What makes a minibinder fit the helices of a Paenibacillaceae protein?

The target is a Group-specific protein from Paenibacillaceae, possibly one domain of it, and the binder is a 94-residue minibinder.

Target sequence: MEDLNNRYNRLVEKEDQLLEELETIETYVDGMLSYTHKEGDRFQMTMIEGILNAVFALESDRRQHLLHVRFEKAMLSCRLQKQV

Starting binder sequence: MTEKEAKKKRKKFNKKLIKLAKELLKEGDKFKAYKILLDIAYDEGDKELKAAKNPEEVMFAKESMDSSLDVVTLFFAGDDEDLKEFKKDLLKNN

Structure prediction before any mutation:
């Protein structure tokens, strides 16, 4: 009983942390895509693609973690509603 | 909602994703299209999770979101094997 509420609150905190991290990553991705559009011809395109893929991998990792957190929150919410 | 109803809704949503992906790729920015489609899949999954009334519906929402994310990833995975492999590892650990 107590453990479910505490677990839910910790998931909310983790969700908030992941959202802040994703905001940072998405801002850099937008900037990198804009810079690549304007200046990409100056550089080796294979290396630019490698850099973008690495950043997308980082973003994907955080999004998958956020997805897991949101699934756990939904499951706990159903359990907590039944206790009422 | 029954399992059969959930599968029909998932198939219909995934068809819309594929249609949108084809339209966005005509504009020529593969990475921007990928980001837009991921955001749409996540937003729909979040709505389904919030609407779920019991653990069975939560699992249907999870299955639908996993399916939609696979559709988006597979559609864009031709030149991006590292991203595809990374996603498979995350789903495996769930």
């Amino acid at each position: 009983m107590e453990d479910l509420n505490n677990r839910y609150n910790r998931l909310v905190e983790k969700e908030d942390q992941l959202l802040e991290e994703l905001e940072t990553i998405e801002t850099y991705v937008d900037g990198m895509l804009s810079y690549t559009h304007k200046e990409g011809d100056r550089f080796q395109m294979t290396m630019i693609e490698g850099i973008l893929n690495a950043v997308f991998a980082l973003e994907s990792d955080r999004r998958q973690h956020l997805l897991h957190v949101r699934f756990e929150k939904a499951m706990l919410s159903c359990r907590l509603q039944k206790q009422v | 909602m029954t399992e059969k109803e959930a599968k029909k809704k998932r198939k219909k949503f995934n068809k819309k994703l594929i249609k949108l992906a084809k339209e966005l790729l005509k504009e020529g920015d593969k990475f921007k299209a990928y980001k837009i489609l991921l955001d749409i899949a996540y937003d729909e999954g979040d709505k389904e999770l919030k609407a779920a009334k019991n653990p069975e519906e939560v699992m249907f929402a999870k299955e639908s979101m996993d399916s939609s994310l696979d559709v988006v990833t597979l559609f864009f995975a031709g030149d991006d094997e590292d991203l595809k492999e990374f996603k498979k590892d995350l789903l495996k650990n769930n």

Every structure and binding effect described here is computed, not measured; the effects are plausible, but they remain predictions.

Trial 1. Problem: A52 sits in the binder's loop between helices 2 and 3, with no steady contact to the target. Does removing its small methyl group, with A52G, matter?

Solution: A52G ranks lower than the parent sequence in silico, so the parent stays. No lost contact explains this, because A52 makes none and the variant has no reliable modelled placement. Glycine is more flexible than alanine, so a looser loop is a possible reason.

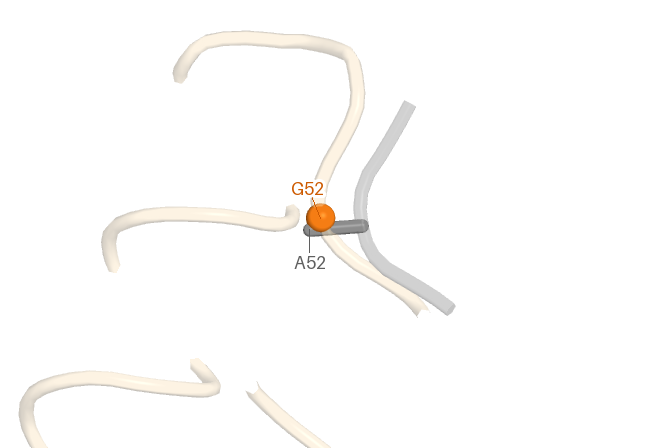
A52G laid onto the parent's pose, with the old side chain in gray and the new one in orange; no target residue is close enough to be drawn. These views use one predicted model apiece and draw its polar contacts as dashes; the description keeps to bonds found in a majority of the models.

Trial 2. Problem: On binder helix 3, V58 rests against target residues A74 and M75, while K62 lies along target F71. Can V58D + K62Y serve this surface better?

Solution: The predicted effect is negative, and the parent sequence is kept. The model gives no dependable position for either new side chain. One likely factor is that V58D puts a charge where a greasy side chain met greasy neighbors, though the pair cannot be separated here.

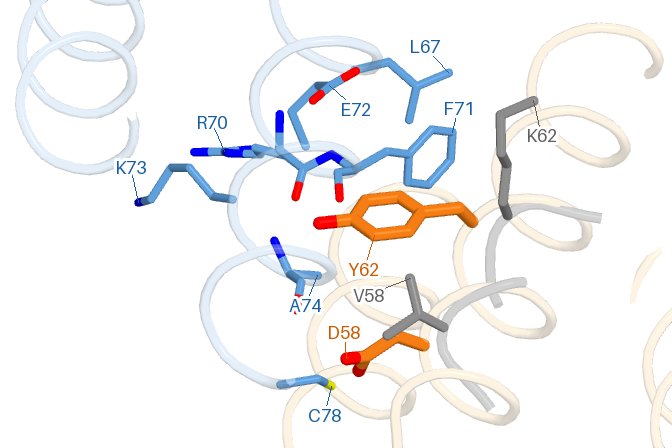
V58D + K62Y laid onto the parent's pose, near target residues L67, R70, F71, A74 and C78.

Trial 3. Problem: F31, on binder helix 2, packs against target L33, L52 and F56. Would a smaller, branched greasy side chain do the same job in F31I?

Solution: F31I underperforms the parent sequence in silico and is dropped. The parent's three-residue contact is no longer predicted with confidence. Isoleucine is still hydrophobic, so the loss probably reflects the missing aromatic ring and its size, not polarity.

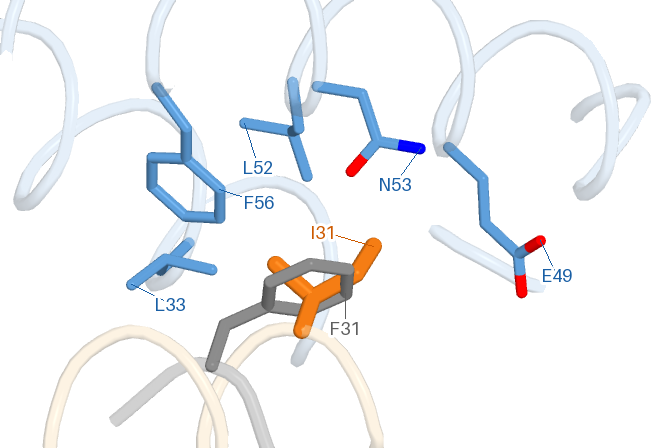
F31I beside target residues L33, E49, L52, N53 and F56.

Trial 4. Problem: Y42, on binder helix 2, lies against target R63 and L67. What happens when its aromatic ring gives way to a long, positively charged chain in Y42K?

Solution: Predicted affinity falls, and the parent sequence stays in place. The tyrosine's contacts with R63 and L67 are not reliably replaced. Lysine carries the same charge as R63, so repulsion probably contributes, along with the loss of the ring.

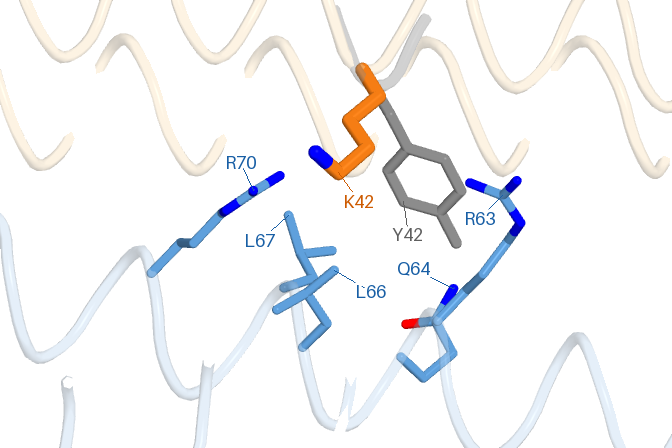
Y42K laid onto the parent's pose, near target residues R63, Q64, L67 and R70.

Trial 5. Problem: The same binder position can also be tested without adding charge. Is a small, polar side chain enough in Y42T?

Solution: It ranks lower than the parent sequence, which again goes forward unchanged. Y42 covers both R63 and L67, and the model places threonine with no certainty. Since threonine brings no charge, the shared problem in both Y42 trials may be the loss of a broad aromatic surface.

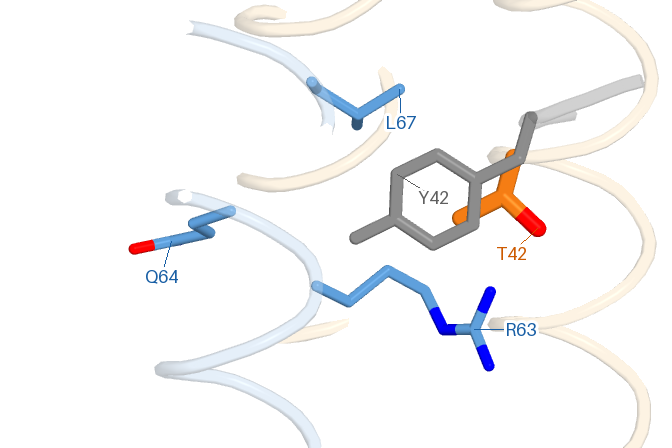
Y42T beside target residues R63, Q64 and L67.

Trial 6. Problem: Three binder positions change together in F31Y + K53R + K62Q. F31 packs on L33, L52 and F56 of the target, K53 in the loop only grazes C78, and K62 lies along F71. Can these near-relatives hold the interface?

Solution: In silico, the trio underperforms, and the parent sequence remains. None of the three new side chains gets a trustworthy placement. F31Y keeps the ring but adds a polar hydroxyl near a greasy patch, which may hurt; still, the blame cannot be divided among the three.

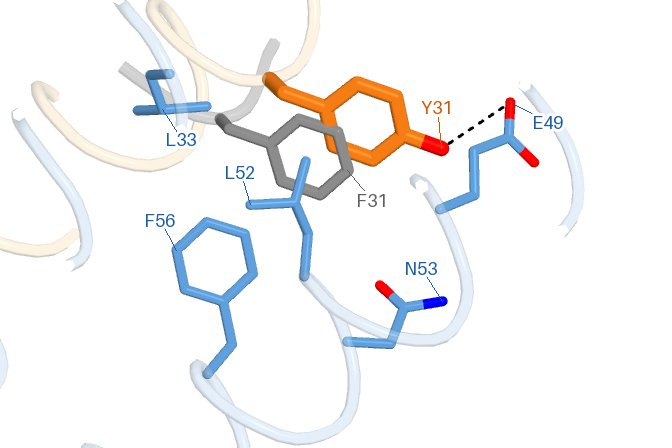
F31Y beside target residues L33, E49, L52, N53 and F56.

Trial 7. Problem: K62, on binder helix 3, uses its long chain to cover target F71. Does a shorter, uncharged polar residue suffice in K62N?

Solution: The predicted effect is negative, so K62 stays. The contact with F71 is not confidently recovered. Asparagine is both shorter and polar close to its backbone, and probably offers the aromatic ring of F71 too little greasy surface.

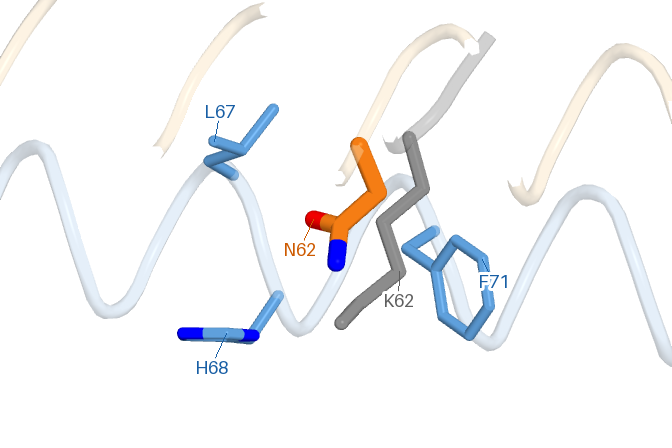
K62N beside target residues L67, H68 and F71.

Trial 8. Problem: V71 and F76, both on binder helix 3, have no steady target contact. What do V71I + F76K do, one adding a little greasy bulk and the other exchanging an aromatic ring for a charged chain?

Solution: Together they outperform the parent sequence in silico and become the new parent. I71 still touches nothing on the target, while K76 comes just within reach of N53 and F56. Elsewhere, L49 loses its packing on A74. These modest shifts don't fully explain the gain, and neither mutation can claim it alone.

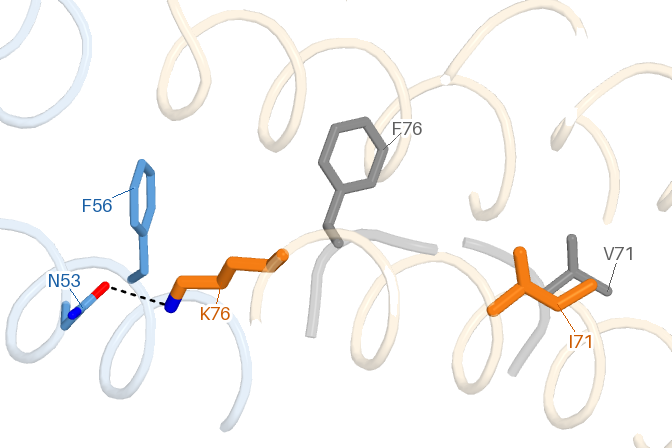
V71I + F76K, with target residues N53 and F56.

Trial 9. Problem: D29, in the loop before binder helix 2, lies at the edge of contact with target H37, and Y34 on that helix packs against F56. Do a reversed charge and a larger ring help in D29R + Y34W?

Solution: The double mutation ranks lower than the new parent, which is retained. Neither replacement has a clear modelled position. Arginine may suit the surroundings of H37 less well than aspartate, but the bulkier ring at position 34 could equally be responsible.

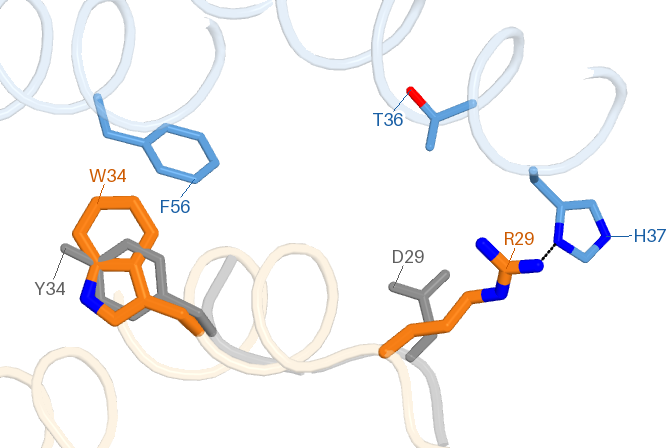
D29R + Y34W beside target residues T36, H37 and F56.

Trial 10. Problem: K62 returns, still lying along target F71. What if its chain stays long but loses its charge, as in K62M?

Solution: Predicted affinity rises, and K62M joins the parent sequence. M62 keeps the contact with F71 and extends it to L67, while D29 gains a hydrogen bond to H37 elsewhere. The likely reason is that a long, flexible, greasy side chain suits these hydrophobic neighbors better than a charged one.

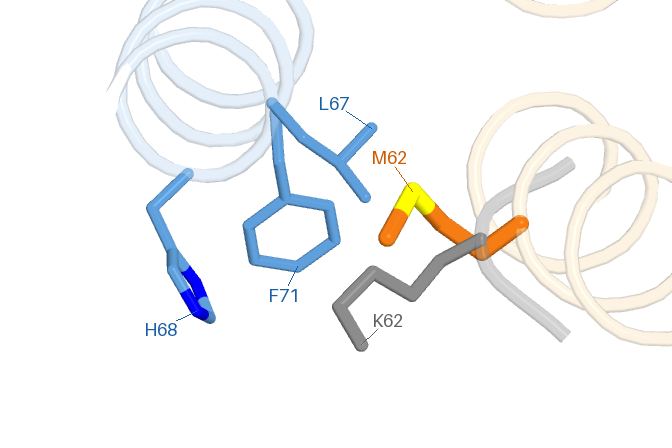
K62M beside target residues L67, H68 and F71.

Trial 11. Problem: In the current parent, D29 hydrogen-bonds to target H37, Y34 packs on F56, and D46 on binder helix 2 forms a salt bridge with R70. Can D29E + Y34N + D46M replace all three?

Solution: This combination ranks far lower in silico, and the parent sequence is unchanged. None of the original contacts is confidently retained. D46M removes the negative charge that pairs with R70, a plausible major cost, but the trial does not isolate it from the other two changes.

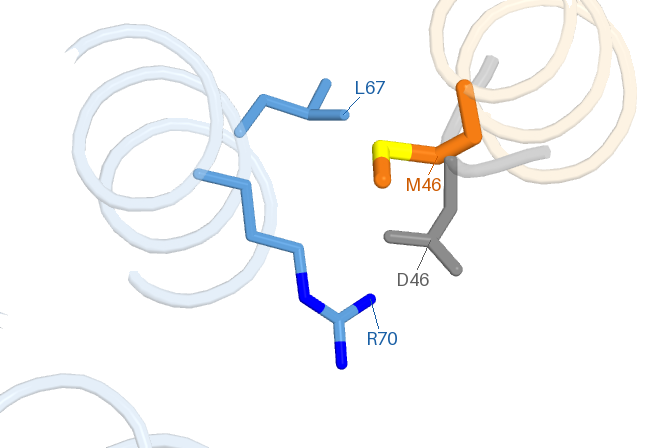
D46M beside target residues L67 and R70.

Trial 12. Problem: L38, on binder helix 2, has only a marginal contact with target R63. Could a charged side chain find better partners in L38K?

Solution: L38K outperforms the parent sequence in silico and is carried forward. K38 forms a salt bridge with E59 and a hydrogen bond to S60, and D43 gains a salt bridge with R63. K35 gives up its salt bridge with E26, but also its unfavorable closeness to R63. The gain probably comes from matching a positive chain to an acidic, polar patch.

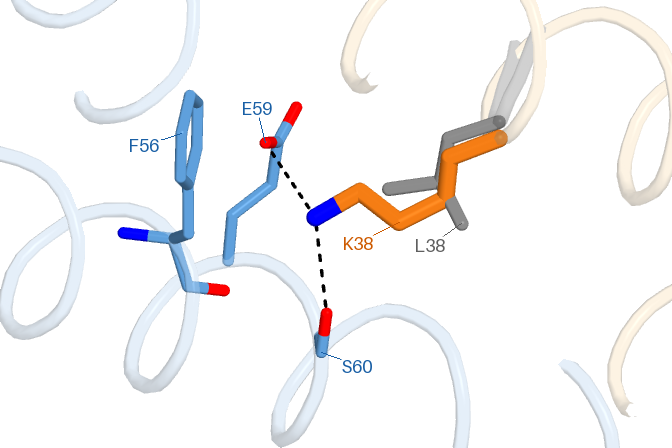
L38K beside target residues F56, E59 and S60.

Trial 13. Problem: L49 on binder helix 2 packs against target R70 and F71, N54 in the loop skims C78, and K76 on helix 3 hydrogen-bonds to N53. What follows from L49K + N54A + K76H?

Solution: The predicted effect is strongly negative, and the parent sequence stands. No new side chain is placed with confidence. L49K would bring a positive charge toward R70 and remove greasy packing from F71, so it is a reasonable suspect, though not a proven one among three mutations.

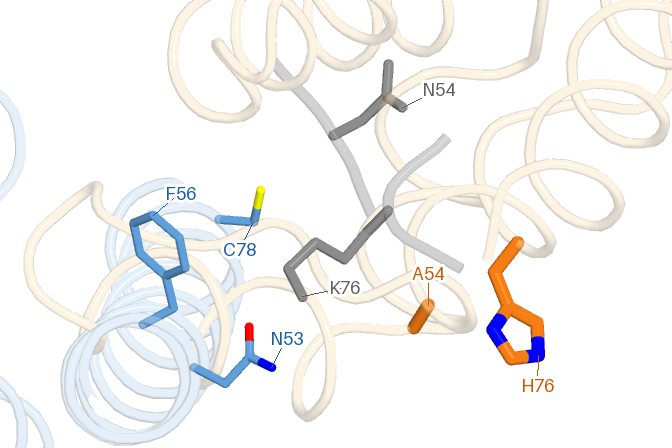
N54A + K76H laid onto the parent's pose, with target residues N53, F56 and C78.

Trial 14. Problem: I40 on binder helix 2 touches nothing on the target. On helix 3, V58 packs against F71, A74 and M75, and M65 against L67. How does I40K + V58A + M65H compare?

Solution: The set ranks higher than the parent sequence and replaces it. A58 keeps only the F71 contact, H65 still packs on L67, and K40 remains free of the target. Meanwhile, Y42 gains packing on Q64 and L49 on L67. Perhaps the smaller A58 lets neighboring side chains settle closer, but the credit belongs to the set as a whole.

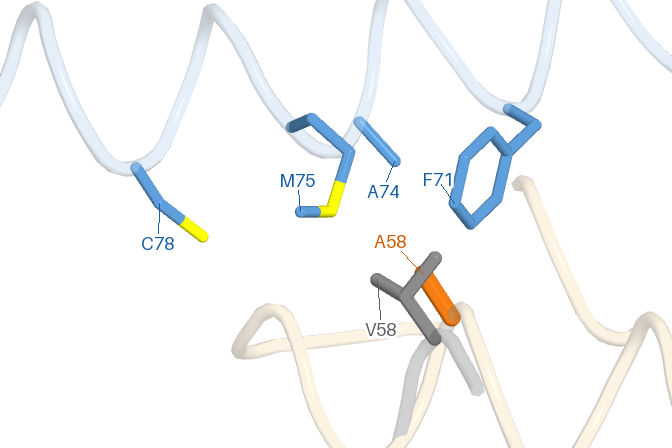
V58A beside target residues F71, A74, M75 and C78.

Trial 15. Problem: K53 in the binder's loop grazes target C78, while A58 and M62 on helix 3 both pack on F71, with M62 also reaching L67 and H68. Do K53Y + A58S + M62F improve this side?

Solution: The triple mutation falls far below the parent sequence in silico and goes no further. Its side chains have no dependable modelled positions. M62F trades a flexible chain for a rigid ring and A58S adds polarity beside F71; either may contribute, and the trial cannot say which.

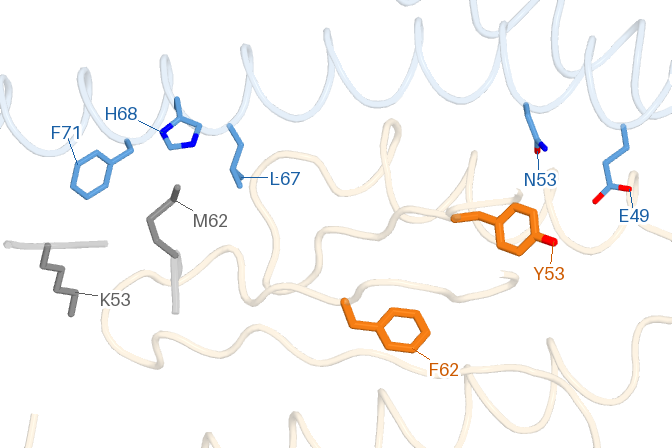
K53Y + M62F laid onto the parent's pose, near target residues E49, N53, L67, H68 and F71.

Trial 16. Problem: Y34W appeared earlier alongside D29R. What does the larger ring do on its own, where Y34 packs against target F56?

Solution: Y34W alone still underperforms, so Y34 is kept. W34 holds on to F56, but the surroundings suffer: K35 loses its packing on L33 and E59, and K76 loses its hydrogen bond to N53. The extra bulk probably disturbs these neighbors.

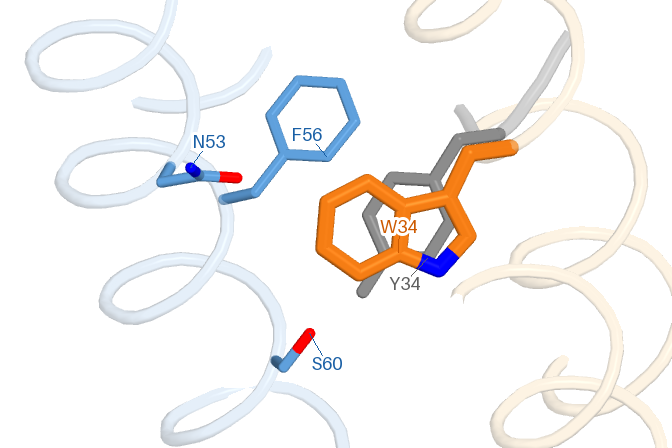
Y34W beside target residues N53, F56 and S60.

Trial 17. Problem: A77, near the end of binder helix 3, has no steady target contact. Does a small added hydroxyl matter in A77S?

Solution: The predicted effect is essentially neutral, and the parent sequence is retained. Neither A77 nor S77 touches the target steadily, which fits a small change made away from the interface.

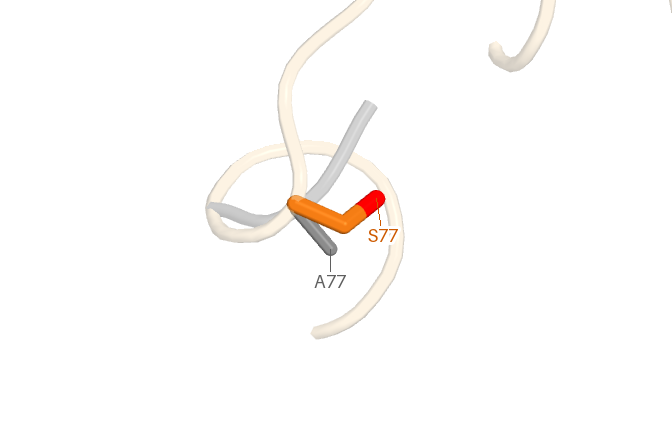
A77S in the modelled complex; no target residue is close enough to be drawn.

Trial 18. Problem: D46 on binder helix 2 forms salt bridges with target R63 and R70, its neighbor L49 packs on L67, R70 and F71, and D80 on helix 4 is free of the target. Can D46V + L49I + D80P hold up?

Solution: Predicted affinity falls sharply, and the parent sequence remains the best. I49 preserves all of L49's contacts and P80 makes none, but V46 keeps only packing on R70 and loses both salt bridges. That lost charge pairing is the clearest interface change, though D80P might also disturb the helix.

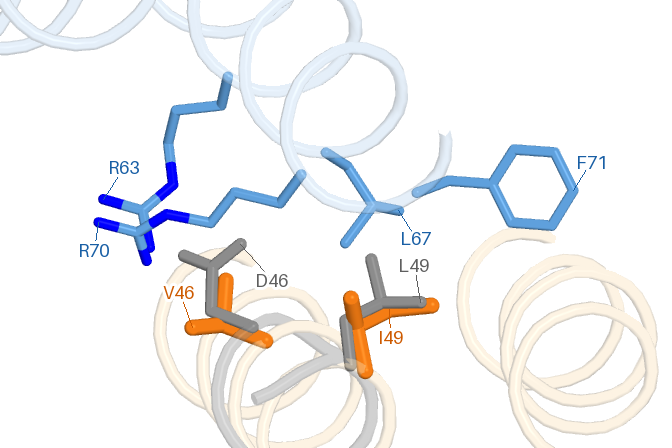
D46V + L49I beside target residues R63, L67, R70 and F71.

The overall best is therefore the parent left by trial 14, carrying L38K + I40K + V58A + K62M + M65H + V71I + F76K. It ranks far higher in silico than the starting design.

Final binder sequence: MTEKEAKKKRKKFNKKLIKLAKELLKEGDKFKAYKILKDKAYDEGDKELKAAKNPEEAMFAMESHDSSLDIVTLFKAGDDEDLKEFKKDLLKNN

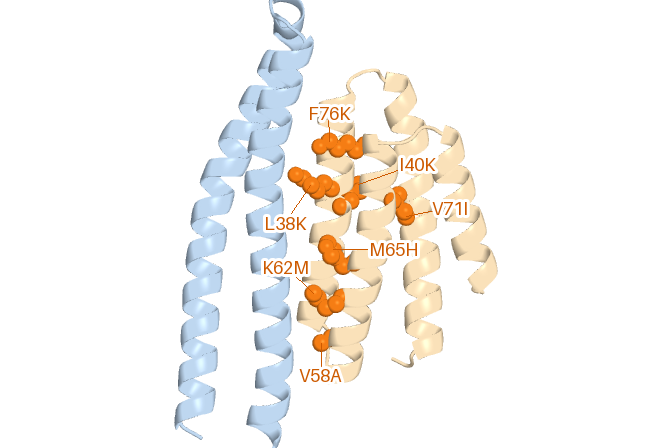
The whole final complex, with the target in pale blue, the binder in pale orange and the side chains that differ from the start as orange spheres.

What do the predictions favor against this target? First, aromatic side chains along binder helix 2. F31 packs on M45, E49, L52 and F56, Y34 on F56, and Y42 on R63 and Q64. Isoleucine at 31, tryptophan at 34, and lysine or threonine at 42 each rank lower when tested alone.

Second, charges matched to the target's own. K38 pairs with the acidic E59, the one charge gain isolated by a single mutation, and K35 pairs with E26 and E59. D43 and D46 answer the basic R63 and R70. Both trials that replace D46 with a greasy residue rank far lower, but always in company, so its importance is likely, not settled.

Third, a greasy helix 3 facing F71 and L67. Position 62 favors the long, flexible methionine over lysine, and asparagine there ranks lower; tyrosine, glutamine and phenylalanine also appear only in losing combinations. Small A58 and H65 fit the best design, though they were tested only as part of a set. L49 supports the same patch from helix 2, and lysine there appears only in a strongly negative combination.

What to avoid, then, is a positive charge facing R63 or R70, short polar groups against F71, and extra bulk at position 34. The loop also deserves care: A52G ranks lower without any contact to explain it.